The target is a LysM peptidoglycan-binding domain-containing protein from Haemophilus, and the sequence shown may be just one domain of it.

Target sequence: MCIRDRNSSVNNINKNLKKEKNTQTNNQKNIIPLYHKVTKNQTLYAISREYNIPVNILLSLNPHLKNGKVITGQKIRLREK

The starting binder, a 68-residue minibinder: SSAVEEFEAAFRQFLATGSENDFDRAMMIFAINPRDQRAMYDLLERRYGGSGSRPYRRIKREARRFLQ

Predicted starting complex, target first:
């Protein structure tokens, strides 16, 4: 993590935090796996956040889910092959 | 019995517990009922907007992403 723990010690300076070094988004780690195995107490919404994939996309990839419900151990498709 | 009623019940559970599971459950109901999302959002604002509570603000912010 190349974070720099800085208190903006500047008195009245605006935080000109330029989003220059824009790190790659989390939704693009290396490769999103084809499937995700549901962990205990995990919801489809939580999977959506983990991979940064909109819930409606996950629902379209997994049309057999009833009301988006998932169970532990189930494999959830995250992308097309 | 309606999707809006289901959403409000899930939101009230989240309001009571603050748990991530209850947040996720409420947001799942919101997300899978696109035709009711505006009504759910308006209900949130009408019935819970005066409180300004953290659970309300969190759900409102997330729900706005669906309404763009």
């Amino acid at each position: 993590m190349c974070i720099r723990d800085r208190n903006s010690s500047v008195n009245n300076i605006n935080k000109n935090l330029k989003k220059e070094k824009n790190t790659q988004t989390n939704n693009q780690k290396n490769i999103i796996p084809l499937y995700h195995k549901v962990t205990k107490n995990q919801t489809l919404y939580a999977i959506s956040r983990e991979y940064n994939i909109p819930v409606n996309i996950l629902l379209s990839l997994n049309p057999h889910l009833k009301n988006g419900k998932v169970i532990t151990g189930q494999k959830i498709r995250l992308r097309e092959k | 019995s309606s999707a809006v009623e289901e959403f409000e019940a899930a939101f009230r559970q989240f309001l009571a517990t603050g748990s991530e599971n209850d947040f996720d459950r409420a947001m799942m109901i919101f997300a899978i009922n696109p035709r009711d999302q505006r009504a759910m959002y308006d209900l949130l604002e009408r019935r819970y907007g005066g409180s300004g509570s953290r659970p309300y603000r969190r759900i409102k912010r997330e729900a706005r992403r669906f309404l763009q």

The site combines target helix residues L44, Y45, A46, R49, V55 and L59 with loop residues N41, T43, N67, G68 and K69. All structures and binding changes here are computed, not measured. The starting design has no reliably predicted placement on the target. Substitutions are always in the binder.

## Step 1: F14Y/I29V

Here F14Y/I29V is examined, and predicted binding improves over the starting design. F14Y adds a hydroxyl in helix 1, and I29V removes a methyl group in helix 2. Neither new residue touches the target consistently, so contacts do not explain the gain. This variant becomes the current lead.

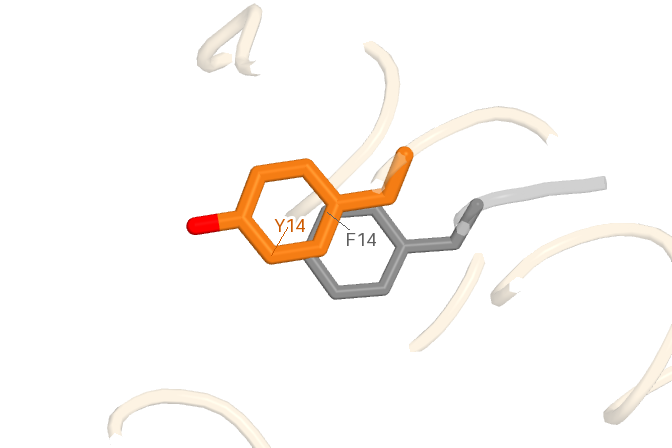
F14Y has no target residue near enough to draw; close-ups show old side chains in gray, new ones in orange and target residues in blue. In every panel, a dashed line is a polar contact in that particular model; only those that persist from model to model count as bonds in the text.

## Step 2: R25N/M28N/Y41F

With R25N/M28N/Y41F, predicted affinity rises sharply. Binder M28 rests against target L44, Y45 and G68, whereas N28 lies against T43 and Y45 and hydrogen-bonds to the backbone of L44 and Y45. A short polar side chain can satisfy exposed backbone groups as methionine cannot, making this a plausible, though not isolated, source of the gain. Binder position 25 only grazes target T43 before and after, and position 41, in helix 3, makes no lasting contact.

The binder also repositions. Its E6 gains a salt bridge to target K69, and its I32 moves from N67 to G68 and K69. Its E20 loses a salt bridge to target R49, and its D24 stops packing against A46. All three substitutions are carried forward.

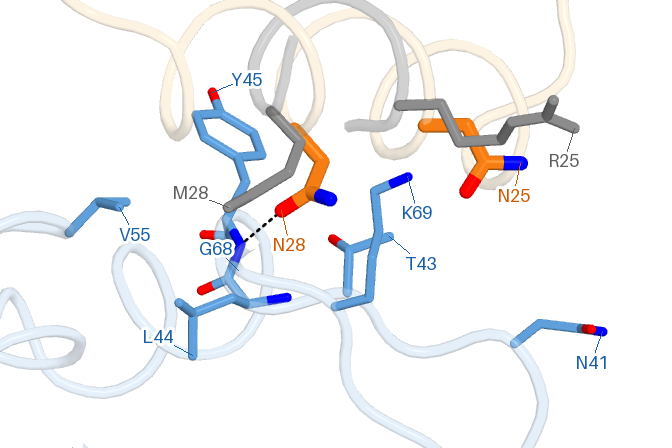
M28N and R25N are shown with target N41, T43, L44, Y45, V55, G68 and K69.

## Step 3: N28R/F66Y

Introducing N28R/F66Y greatly lowers predicted affinity. Binder R28 gives up the hydrogen bonds to target L44 and Y45, bonds to the N67 backbone instead, and brings its positive charge against K69. The salt bridge from binder E6 disappears, and binder I32 shifts toward target L59 and N67. Position 66, in helix 4, stays against target Y45, so the long, cationic arginine is the likelier cause. Neither substitution is kept.

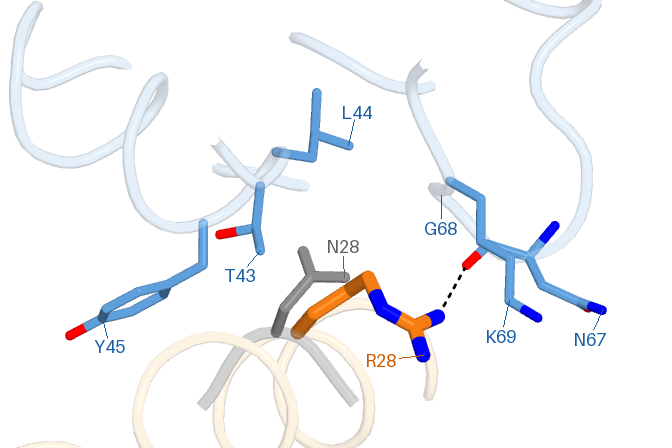
N28R is shown with target T43, L44, Y45, N67, G68 and K69.

## Step 4: N25S

Compared with the current lead, N25S produces equivalent predicted binding. Serine, like asparagine, only brushes target T43, suggesting that this helix 2 position contributes little. N25 stays.

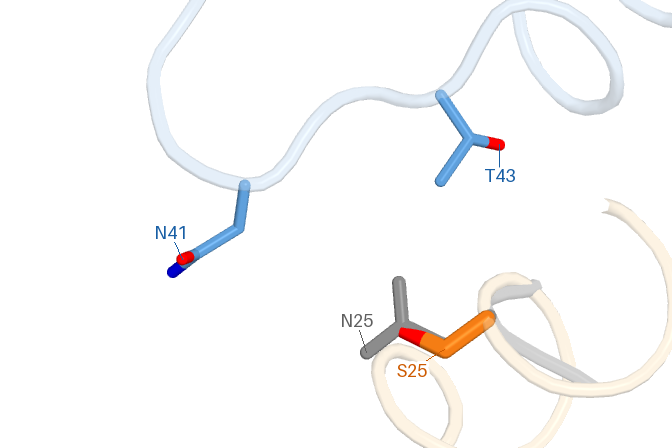
N25S is shown beside target N41 and T43.

## Step 5: D24L/A31I/I32D

For D24L/A31I/I32D, the computed verdict is a large loss, and the binder no longer has a dependable placement. In the lead, binder D24 skims target T43, Y45 and A46, A31 sits against V55, and I32 covers G68 and K69. Branched isoleucine may crowd V55, and aspartate may be costly to bury at 32, but these helix 2 changes cannot be separated. All are dropped.

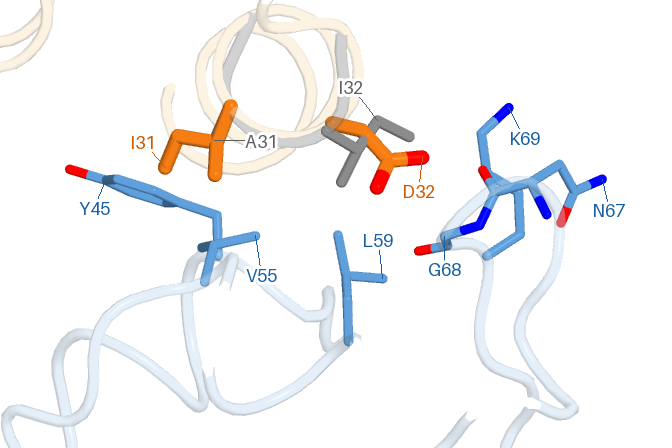
I32D and A31I are overlaid on the lead's pose, with target Y45, V55, L59, N67, G68 and K69.

## Step 6: M27F

The M27F variant is predicted to bind far less tightly than the current lead. Binder F27 still meets target Y45, as methionine does, but binder E62 and F66 no longer pack against that ring. Flexible methionine probably lets helices 2 and 4 share Y45, while a rigid phenyl group gets in the way. M27 stays.

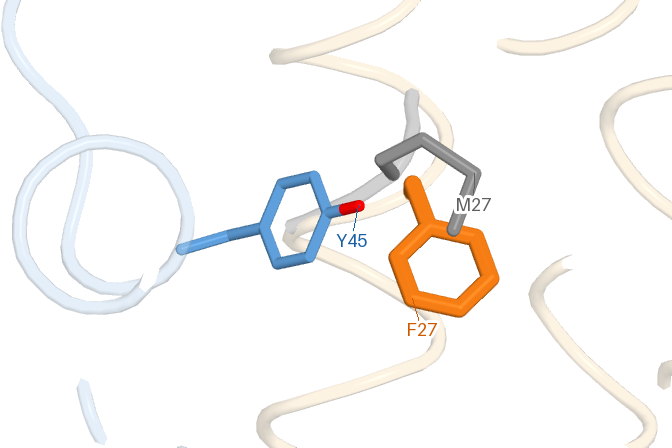
M27F is shown against target Y45.

## Step 7: E6L/D24F/A31D

Here E6L/D24F/A31D is examined. Predicted binding is greatly diminished, with no credible docking arrangement left. Leucine cannot make binder E6's salt bridge to target K69, phenylalanine adds bulk near T43, Y45 and A46, and aspartate puts a charge at the position facing nonpolar V55. Any of these could contribute, and none is retained.

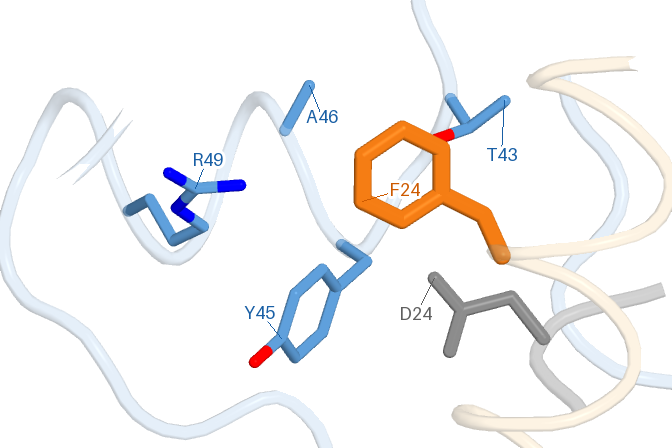
D24F is shown with target T43, Y45, A46 and R49.

## Step 8: E6D/E62L/F66Y

With E6D/E62L/F66Y, predicted affinity stays about where it was. The binder shifts, and its shorter D6 loses the bridge to target K69. Binder E62's hydrogen bond and packing with target Y45 give way to a light touch from leucine, and Y66 only skims Y45 and V55 where F66 packs on Y45. These contacts therefore seem negotiable, and the tolerance of F66Y here further implicates N28R in step 3. The lead is unchanged.

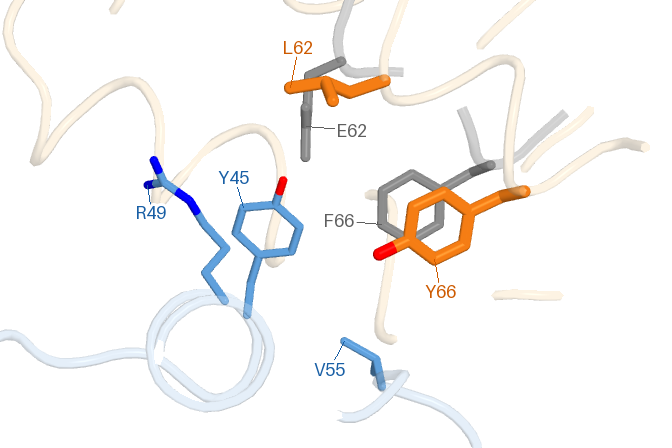
F66Y and E62L are shown with target Y45, R49 and V55.

## Step 9: I32V

Introducing I32V raises predicted affinity. Binder V32 keeps the contact with target G68 and gives up isoleucine's contact with K69. Glycine has no side chain, so the binder meets the loop backbone directly, and a slightly smaller nonpolar residue may fit there more comfortably. This variant becomes the current lead.

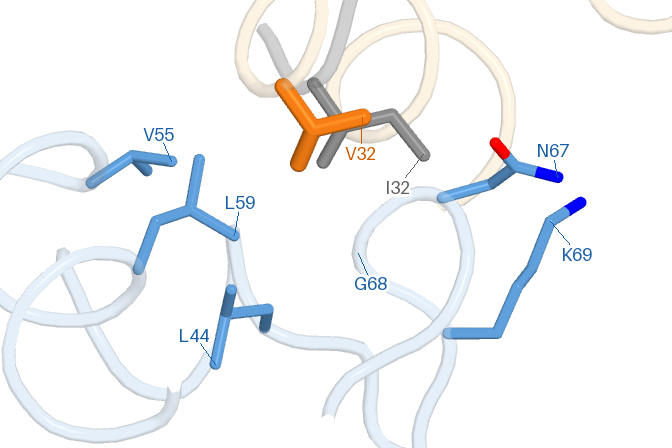
I32V is shown with target L44, V55, L59, N67, G68 and K69.

## Step 10: A31L/V32Y

Compared with the current lead, A31L/V32Y produces much looser predicted binding and leaves the binder's placement uncertain. Both substitutions enlarge side chains that already reach the target, at V55 and G68 respectively. Crowding is a reasonable inference, although it cannot be assigned to either one. A31 and V32 stay.

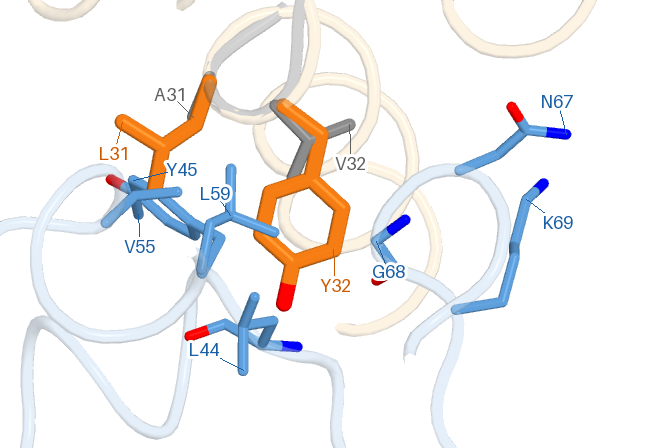
V32Y and A31L are overlaid on the lead's pose, with target L44, Y45, V55, L59, N67, G68 and K69.

## Step 11: F23H

For F23H, the computed verdict is neutral. Histidine lies against target Y45 as phenylalanine does, and binder D24 now packs there too. A flat ring of either polarity seems sufficient at this helix 2 position. F23 stays.

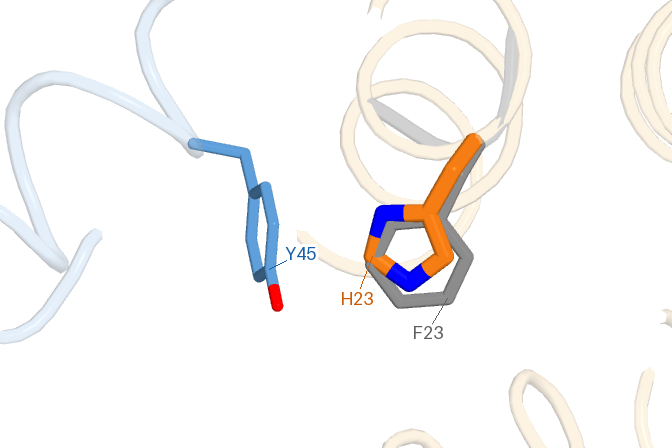
F23H is shown against target Y45.

## Step 12: E6S/N25Q/V32A

The E6S/N25Q/V32A variant is predicted to bind less tightly than the current lead. The binder shifts, S6 loses the bridge to target K69, and Q25 makes firmer contact with T43. Binder A32 merely brushes target V55, L59, N67 and G68, where valine sits firmly on G68. Since step 8 tolerates losing the bridge, underfilling at 32 is a plausible but unproven cause. The variant is set aside.

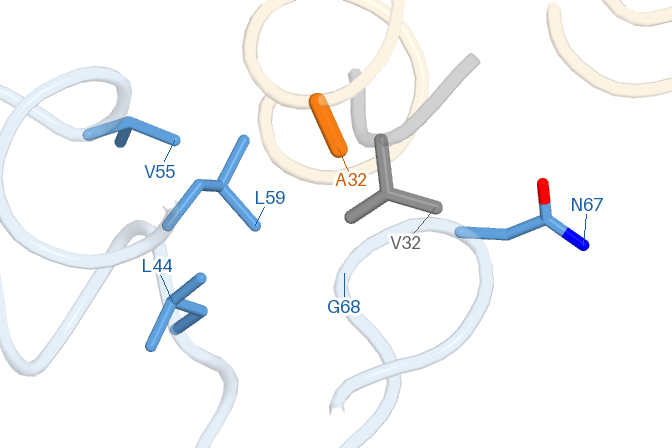
V32A is shown with target L44, V55, L59, N67 and G68.

## Step 13: N25R

Here N25R, a return to the starting residue, is examined. Predicted binding is essentially unaffected. Arginine grazes target N41 as well as T43 without engaging either, which suggests that R25N contributes little to the gain in step 2. N25 stays.

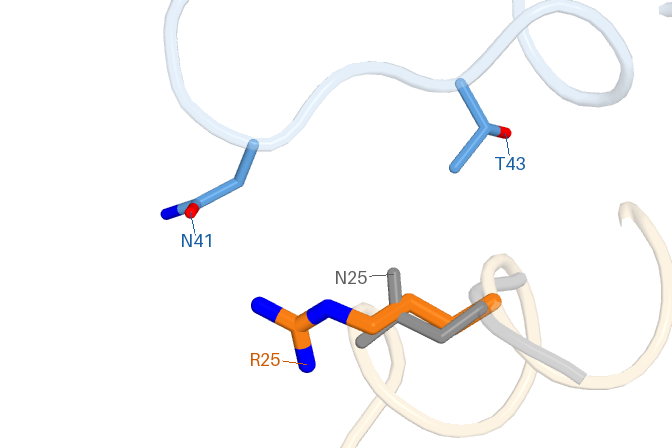
N25R is shown beside target N41 and T43.

## Step 14: N21T/M27L/N28M

With N21T/M27L/N28M, predicted affinity falls steeply, and no reliable binding position remains. Methionine at 28 cannot make asparagine's side-chain hydrogen bonds to the target L44 and Y45 backbone, and branched leucine at 27 may fit Y45 poorly. Binder N21 only skims target N41, so its replacement seems the least likely cause. None is carried forward.

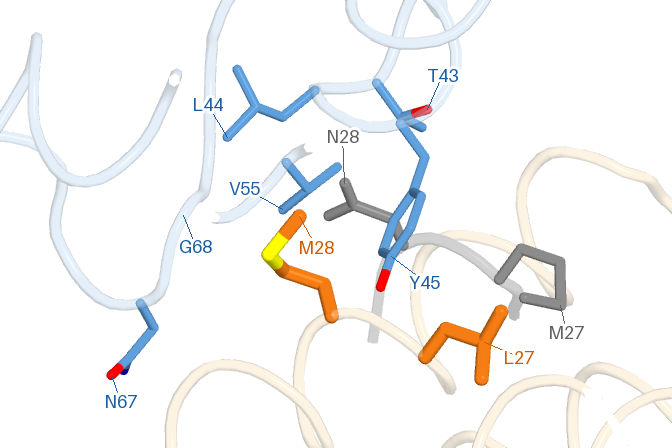
N28M and M27L are shown with target T43, L44, Y45, V55, N67 and G68.

## Step 15: Q13R

Introducing Q13R leaves predicted affinity much the same. Neither residue at this helix 1 position stays in contact with the target, so the added charge has no evident partner. Q13 stays.

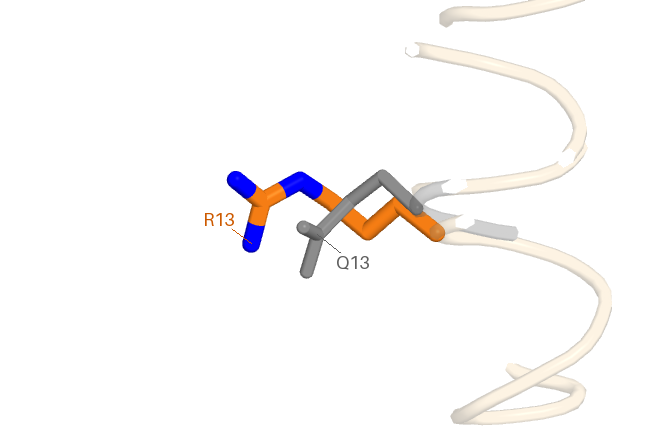
Q13R is shown with no target residue close enough to draw.

## Step 16: N21L

Compared with the current lead, N21L produces equivalent predicted binding. Leucine turns a glancing contact with target N41 into real packing, but a nonpolar side chain may earn little against a polar loop residue. N21 stays.

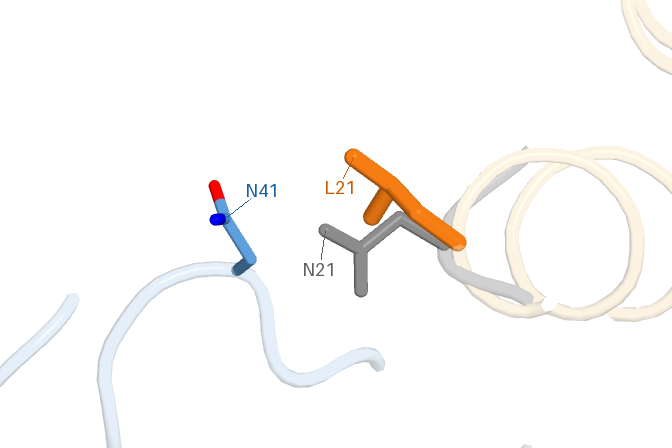
N21L is shown beside target N41.

## Step 17: N28D/R65Q/F66L

For N28D/R65Q/F66L, the computed verdict is neutral. Binder D28 preserves asparagine's packing and its hydrogen bonds to the target L44 and Y45 backbone, and adds a salt bridge to K69. R65Q removes a positive charge near target R49. Against that, binder L66 and E62 both lose contact with target Y45. Gains and losses may cancel, and the lead is unchanged.

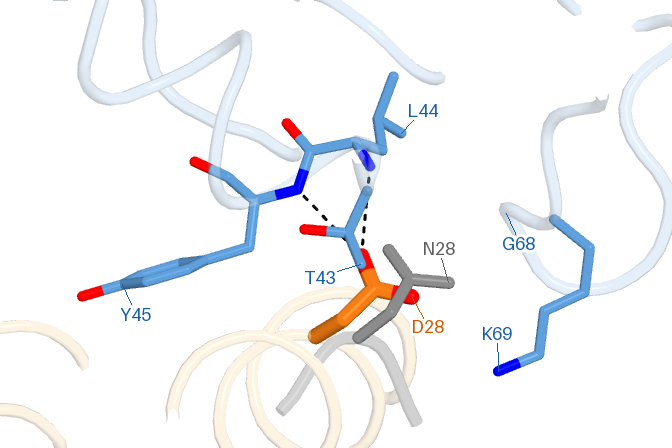
N28D is shown with target T43, L44, Y45, G68 and K69.

## What the predictions favor

The best design is the lead from step 9, carrying F14Y/R25N/M28N/I29V/I32V/Y41F. It has a confidently modelled interface and is predicted to bind far better than the start.

Final sequence: SSAVEEFEAAFRQYLATGSENDFDNAMNVFAVNPRDQRAMFDLLERRYGGSGSRPYRRIKREARRFLQ

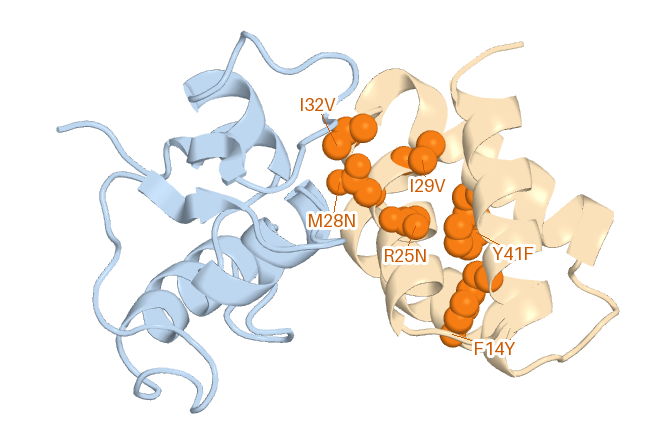
The final complex shows the target in pale blue, the binder in pale orange and side chains that differ from the start as orange spheres.

The predictions favor an interface carried by binder helix 2 and centered on target Y45. Binder position 28 needs a short hydrogen-bonding side chain, asparagine or apparently aspartate, for the backbone of target L44 and Y45. Around the Y45 ring, the preference is for flexible methionine at binder 27 and a ring such as phenylalanine or histidine at 23. Alanine at binder 31 suits target V55, and valine at 32 suits G68.

Binder E62 and F66 on target Y45, and E6 on K69, supply supporting contacts that can be traded in some combinations. Binder positions 13, 21 and 25 tolerate the single substitutions tried, without predicted benefit.

The clearest thing to avoid is phenylalanine at binder 27. On the weaker evidence of combined substitutions, the predictions also disfavor long or cationic residues at 28, bulk or negative charge at 31 and 32, shrinking 32 to alanine, and large nonpolar residues at 24.